Substitutions in a minibinder against lasso peptide biosynthesis B2 protein

The target was the lasso peptide biosynthesis B2 protein from Sphingomonadales.

Target sequence: MLARPFNVIRKLLGGARWAFEATIMLAAARFLIKFVPFRYWRKWLGDVAESSGPFHQNEKLDPDRARFVGIWVRRAAGKVPFDAVCLPQAMAGRWMLKRRGLAGRITIGARANDDDRNALFHAWLMHGDQCLTGQHERDTYKAFVRSEPQS

Starting binder: MTVEEIMEMFAKMSDDELKEYLKKLIESLEKSGNKEDLYILKQFGGPENLFFMIRDVIRQAQQ

All structures and outcomes here were computed from models of the binding interface rather than measured.

Trial 1. With Y21W+F44N+Q60Y, the binder was expected to bind less tightly than the starting design. Neither sequence settled into a reliable pose, so there were no trustworthy contacts to explain the drop. The starting design stayed as the reference, the best design so far and the base for the next substitutions.

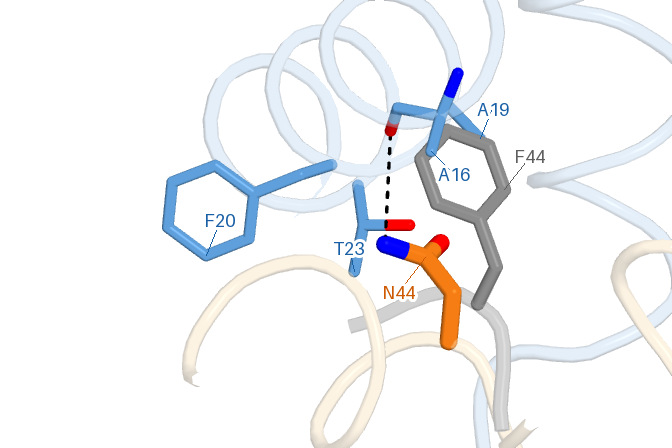
F44N near target Ala19, Phe20 and Thr23, with the old binder overlaid on the new pose, the old side chain gray, the new one orange and target residues blue. In every panel, a dashed line is a polar contact in that particular model; only those that persist from model to model count as bonds in the text.

Trial 2. Given G46P+Q62T, the variant was expected to surpass the reference in binding the target. A credible pose appeared, with binder Pro46, in a loop, resting against target Lys34, while Thr62 in helix 4 made no lasting contact. Proline may have stiffened a loop that glycine left flexible, though neither substitution was tested alone. Both were carried forward.

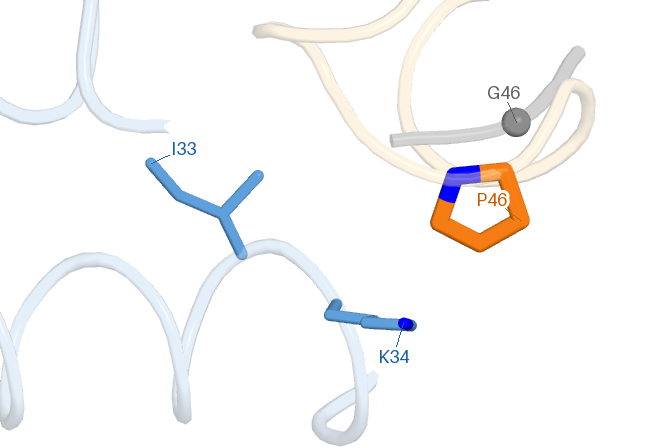
G46P beside target Ile33 and Lys34.

Trial 3. The call for K42W+A61M was that predicted binding went down. In binder helix 3, Trp42 lay against target Arg30 and Asp83, where lysine had only grazed Arg30. In helix 4, however, Met61 merely brushed the target Phe144 that alanine had fitted against, and binder Ile6 and Phe10 lost that ring too. Methionine may have crowded this patch.

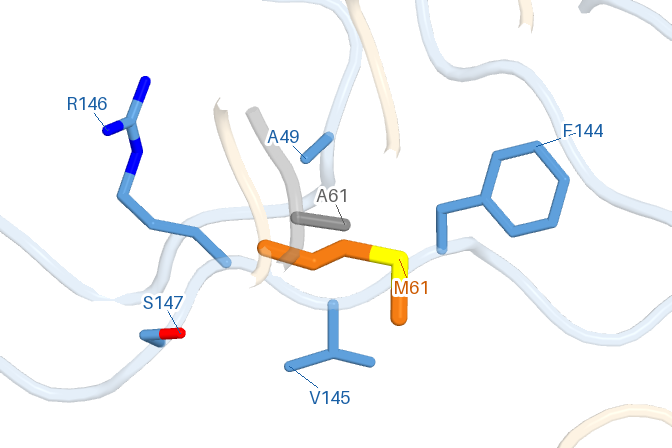
A61M near target Phe144, Val145 and Arg146.

Trial 4. With N49Q, the binder was expected to bind less tightly. Binder Asn49, in helix 4, had hydrogen-bonded to the backbone of target Ile33, Val36 and Phe38, and with glutamine no dependable pose remained. Backbone partners leave little room for adjustment, so one extra methylene probably put the amide out of register.

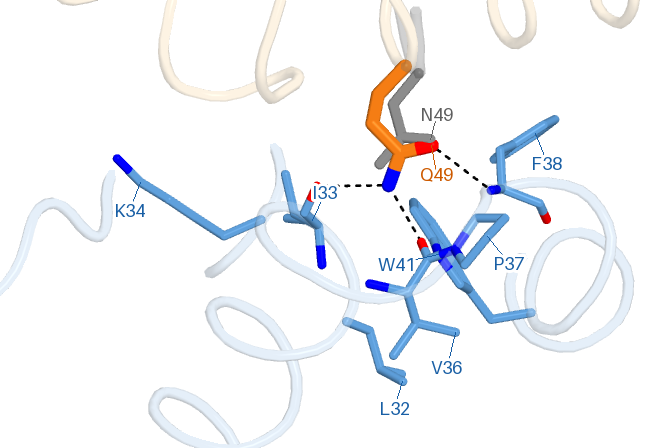
N49Q among target Ile33, Val36, Pro37 and Phe38.

Trial 5. Given I40T, the variant was expected to roughly equal the reference in binding. Both side chains, in binder helix 3, only skimmed target Cys86 and Phe121, which may explain the tolerance. Some packing on target Phe144 and a salt bridge from binder Asp37 to target Arg111 disappeared without evident cost. The substitution was not kept.

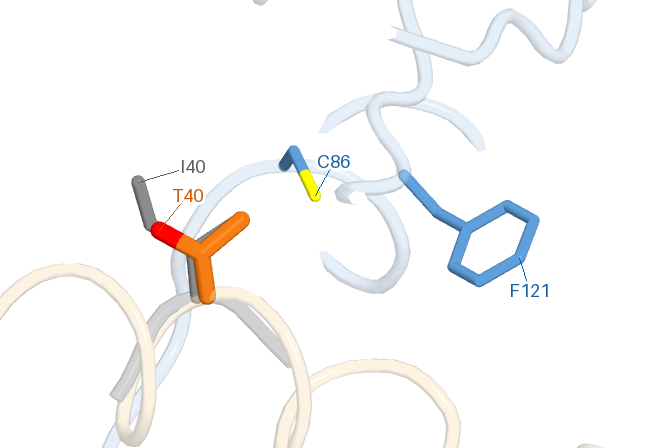
I40T beside target Cys86 and Phe121.

Trial 6. For V3S+F52Y, the prediction was that binding went up. In binder helix 1, Ser3 kept valine's contact with target Lys142 but gave up Phe144, while Tyr52 in helix 4 lay on target Phe38 as phenylalanine had. Binder Ile6 and Leu22 gained packing on target Ala119 and Phe121 respectively, and binder Glu36 no longer sat near the like-charged target Glu137. The benefit may have come from this resettling. The pair entered the reference.

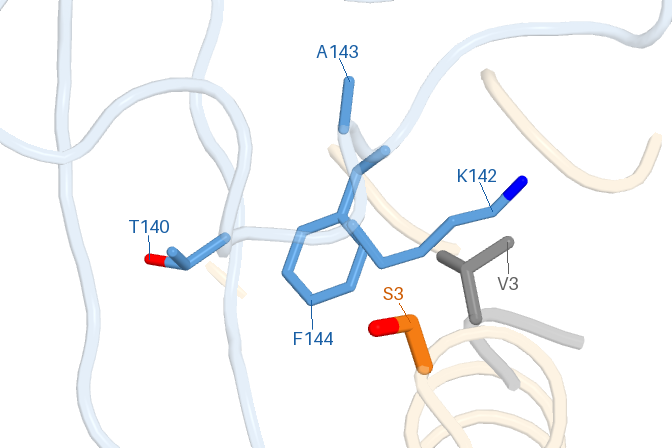
V3S near target Lys142 and Phe144.

Trial 7. With V57R, the binder was expected to hold the target less tightly. Binder Val57, in helix 4, had nestled among target Val48, Ile108 and Phe144. Arginine lost Ile108, and although its neighbours picked up contacts, a long, charged side chain probably suited this hydrophobic spot poorly.

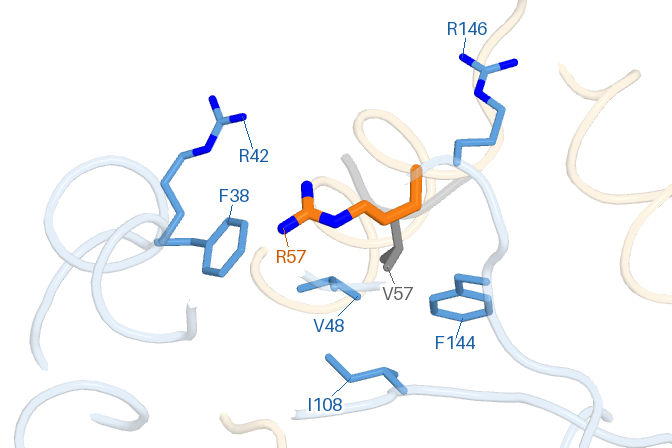
V57R among target Val48, Ile108 and Phe144.

Trial 8. Given L25F, the variant was expected to fall short of the reference in binding. In binder helix 2, leucine had touched target Asn118, and phenylalanine reached Ala119 as well. Meanwhile binder Tyr21 lost its packing on Ala119, and binder Met1 came away from target Ala112. The larger ring seems to have won its contact at a neighbour's expense.

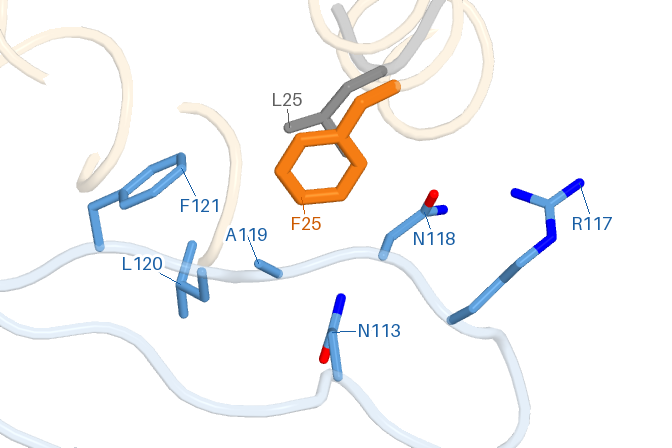
L25F beside target Asn118 and Ala119.

Trial 9. The call for I6L+L22M+Y39H was that predicted binding rose. Binder Leu6 kept target Ala110, Arg111 and Ala119 but dropped Ala112, and Met22 took over leucine's contact with target Phe121. Binder His39 preserved tyrosine's hydrogen bond to target Asp83 while releasing Val85. New hydrogen bonds joined binder Ser3 to the target Ala112 backbone, and the binder Gln60 backbone to target Arg146. These may explain the gain, though no single substitution could be credited. All three were carried forward.

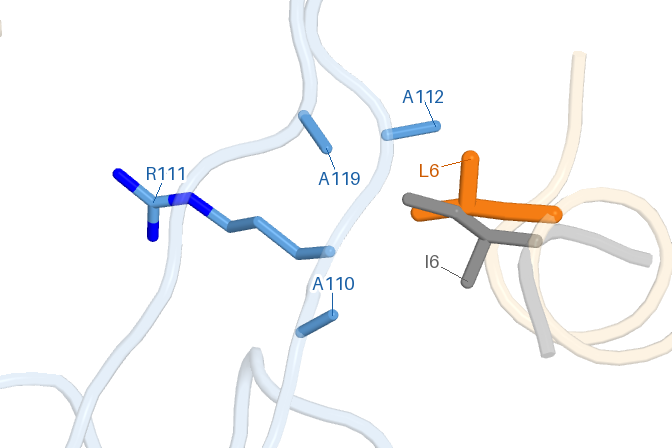
I6L among target Ala110, Arg111, Ala112 and Ala119.

Trial 10. With Y21K+L25F+Q63W, the binder was expected to bind far less tightly. Binder Tyr21, in helix 2, had packed against target Arg117 and Ala119 and hydrogen-bonded to their backbones. Lysine kept the Arg117 bond and added one to target Asn118, but lost the rest. Binder Phe25 spread onto target Ala119 and Leu120, while terminal Trp63 found no stable partner. Losing the tyrosine ring plausibly compounded the cost of L25F.

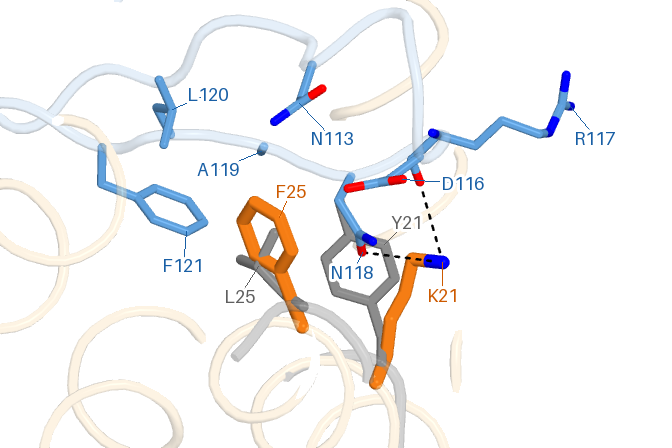
L25F and Y21K near target Arg117, Asn118 and Ala119.

Trial 11. Given L6A+D37Y+N49L, the variant was expected to fall far short of the reference in binding. It could not be placed reliably. Previously, binder Leu6 had sat by target Ala110, Arg111 and Ala119, and binder Asp37 against target Leu120. Leucine's side chain cannot make the hydrogen bonds of binder Asn49, which made N49L a likely but unproven culprit.

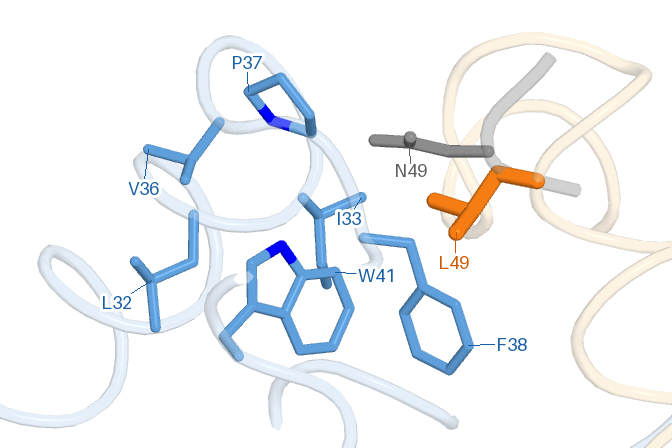
N49L among target Ile33, Val36 and Phe38.

Trial 12. For M22Q, the prediction was that binding dropped sharply. Binder Met22, in helix 2, had leaned on target Phe121, whereas glutamine held no persistent contact. Helix 1 also lost its hold on target Ala110, Arg111 and Ala112. Since the two side chains are similar in length, the trouble was probably polarity beside the aromatic ring.

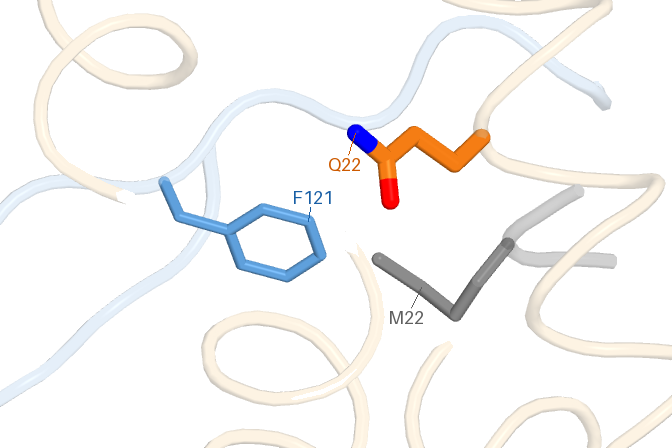
M22Q beside target Phe121.

Trial 13. With F44Q, the binder was expected to bind less tightly. Binder Phe44, in helix 3, had filled a site formed by target Cys86, Leu87, Phe121, His122 and Ala123. Glutamine retained only Leu87, and hydrogen bonds from binder Ser3 and Gln60 were lost. A flexible amide apparently could not replace the broad nonpolar ring.

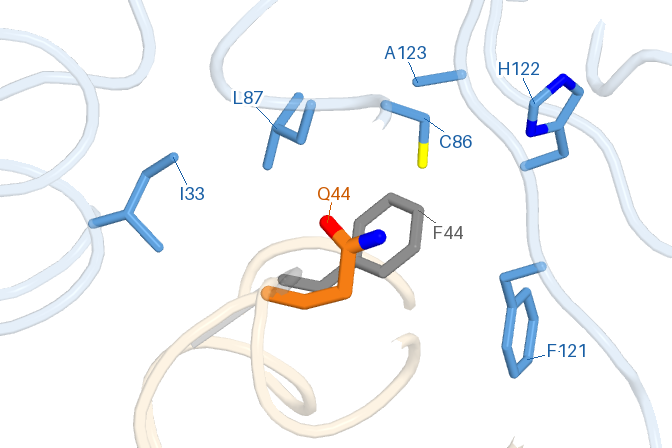
F44Q among target Cys86, Leu87, Phe121, His122 and Ala123.

Trial 14. Given M53L, the variant was expected to outdo the reference in binding. In binder helix 4, leucine kept methionine's contacts with target Phe38 and Leu45 and traded Leu87 for Trp41 and Ile108. Binder Asn49 also gained packing on target Trp41, as did binder Asp56 on target Arg42. The branched side chain seems to have seated the helix more snugly, and this variant became the reference.

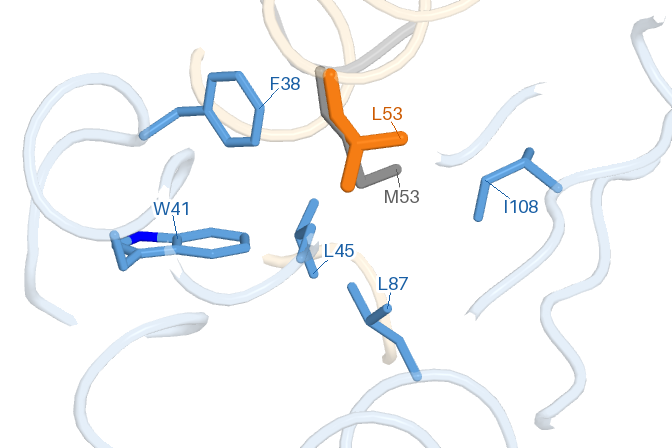
M53L among target Phe38, Trp41, Leu45, Leu87 and Ile108.

Trial 15. The call for L6F was that predicted binding fell steeply. The ring kept leucine's contacts with target Arg111, Ala112 and Ala119 and added Asn118. However, binder Ser3 lost its bond to the target Ala112 backbone, and binder Asn49 and Leu53 both left target Trp41. Extra bulk in helix 1 may have shifted the whole binder.

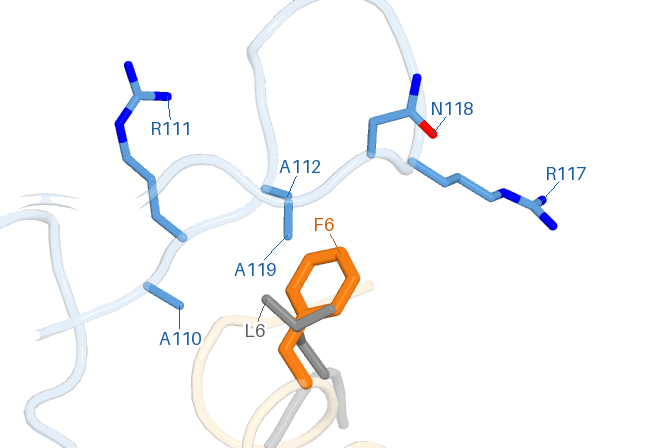
L6F near target Arg111, Ala112, Asn118 and Ala119.

Trial 16. With E4A+L25I, the binder was expected to bind more weakly. Binder Glu4, in helix 1, had lain against target Lys142, which alanine hardly reached. Binder Ile25 added target Ala119 to its Asn118 contact, and the hydrogen bond from binder Ser3 disappeared again. Either the shorter side chain or the altered branching could have been responsible.

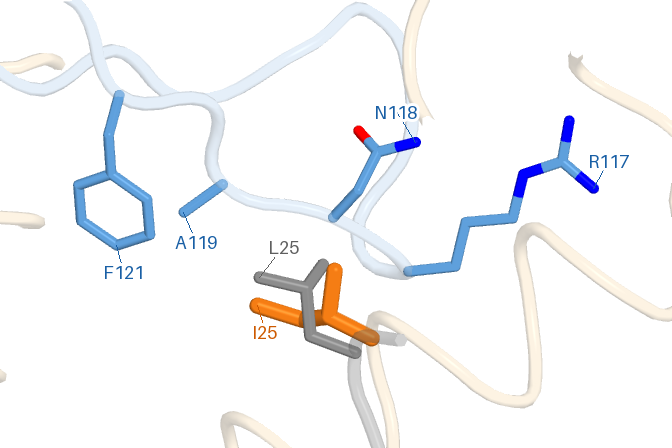
L25I beside target Asn118 and Ala119.

Trial 17. Given L41V+G45S+L53R, the variant was expected to trail the reference in binding by a wide margin. No convincing pose emerged. Binder Leu41 had contacted target Phe121, and the binder's loop residue Gly45 had grazed target Ile33. Putting a charge into the hydrophobic site of binder Leu53 was a plausible cause, but the other substitutions could not be cleared.

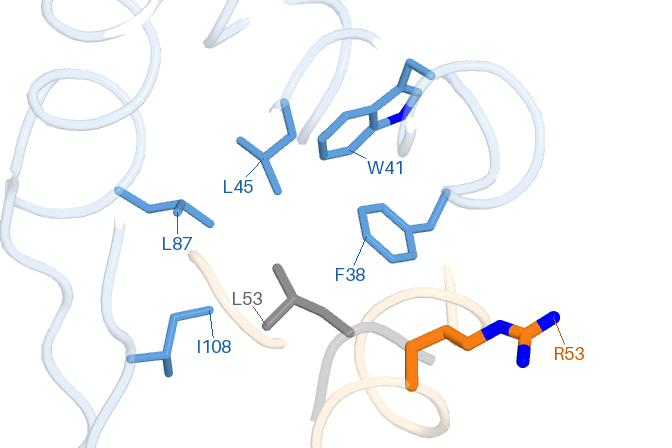
L53R among target Phe38, Trp41, Leu45 and Ile108.

Trial 18. For M1F+P46E+D56N, the prediction was that binding went far down. At the binder's N-terminus, Phe1 settled on target Arg117, which methionine had only brushed. Binder Glu46 scarcely met target Lys34 despite their opposite charges, and binder Asn56 kept target Phe38 but lost aspartate's salt bridge to Arg42. Removing the proline, the salt bridge or both probably did the damage.

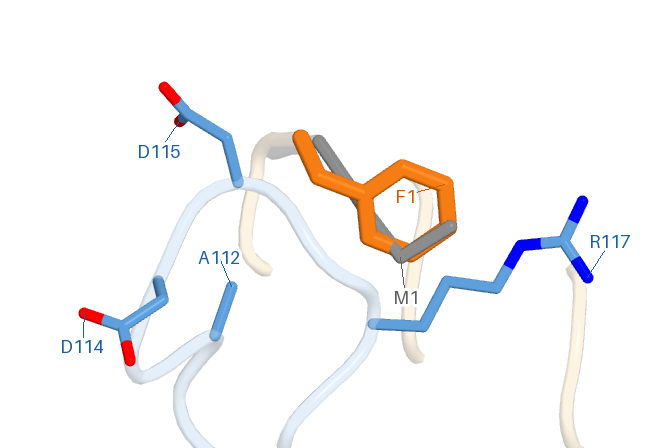
M1F near target Ala112, Asp114 and Arg117.

Trial 19. With F44Q, now on the reference carrying Leu53, the binder was expected to bind far less tightly. This time glutamine kept none of phenylalanine's contacts, not even target Leu87, and binder Ser3, Tyr21 and His39 each lost an interaction. Losses so widely spread suggested that the ring helped position the entire binder.

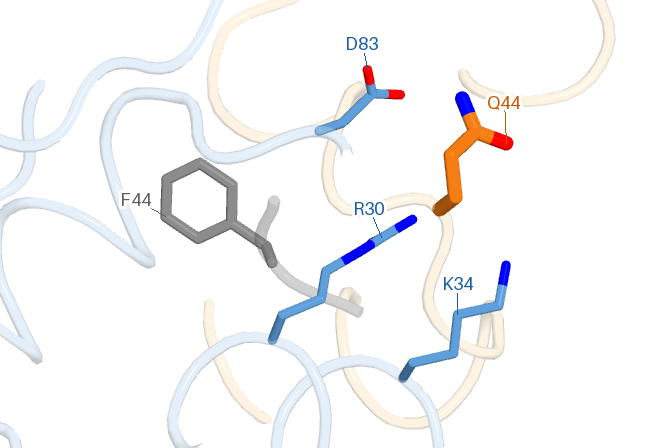
F44Q near target Arg30, Lys34 and Asp83, with the old binder overlaid on the new pose.

The best design came from trial 14 and carried V3S+I6L+L22M+Y39H+G46P+F52Y+M53L+Q62T. It had a confidently modelled interface and was predicted to bind far better than the start.

Final binder: MTSEELMEMFAKMSDDELKEYMKKLIESLEKSGNKEDLHILKQFGPPENLFYLIRDVIRQATQ

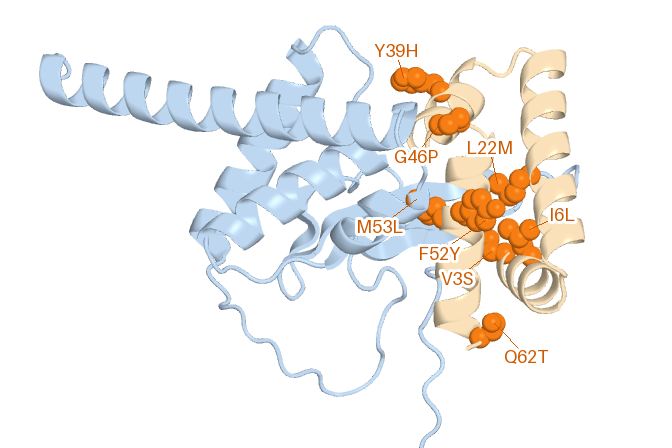
The final complex, with the target pale blue, the binder pale orange and side chains that differ from the start as orange spheres.

The predictions favored a closely fitted hydrophobic centre: an aromatic ring at binder position 44 beside target Leu87 and Phe121, leucine at 53 against target Phe38 and Trp41, and a nonpolar side chain at 22 on target Phe121. Near target Phe144, they favored the binder's compact Val57 and Ala61.

Around that centre, they favored precise polar contacts, most clearly binder Asn49 to the target backbone. Combined substitutions gave less direct support for binder Ser3 and Tyr21 as backbone partners, Asp56 opposite target Arg42, and Pro46 in the binder's loop.

They disfavored polar or charged residues at binder positions 22, 44, 57 and probably 53, a longer amide at 49, and phenylalanine in place of leucine at 6 or 25, where new local contacts came with losses elsewhere.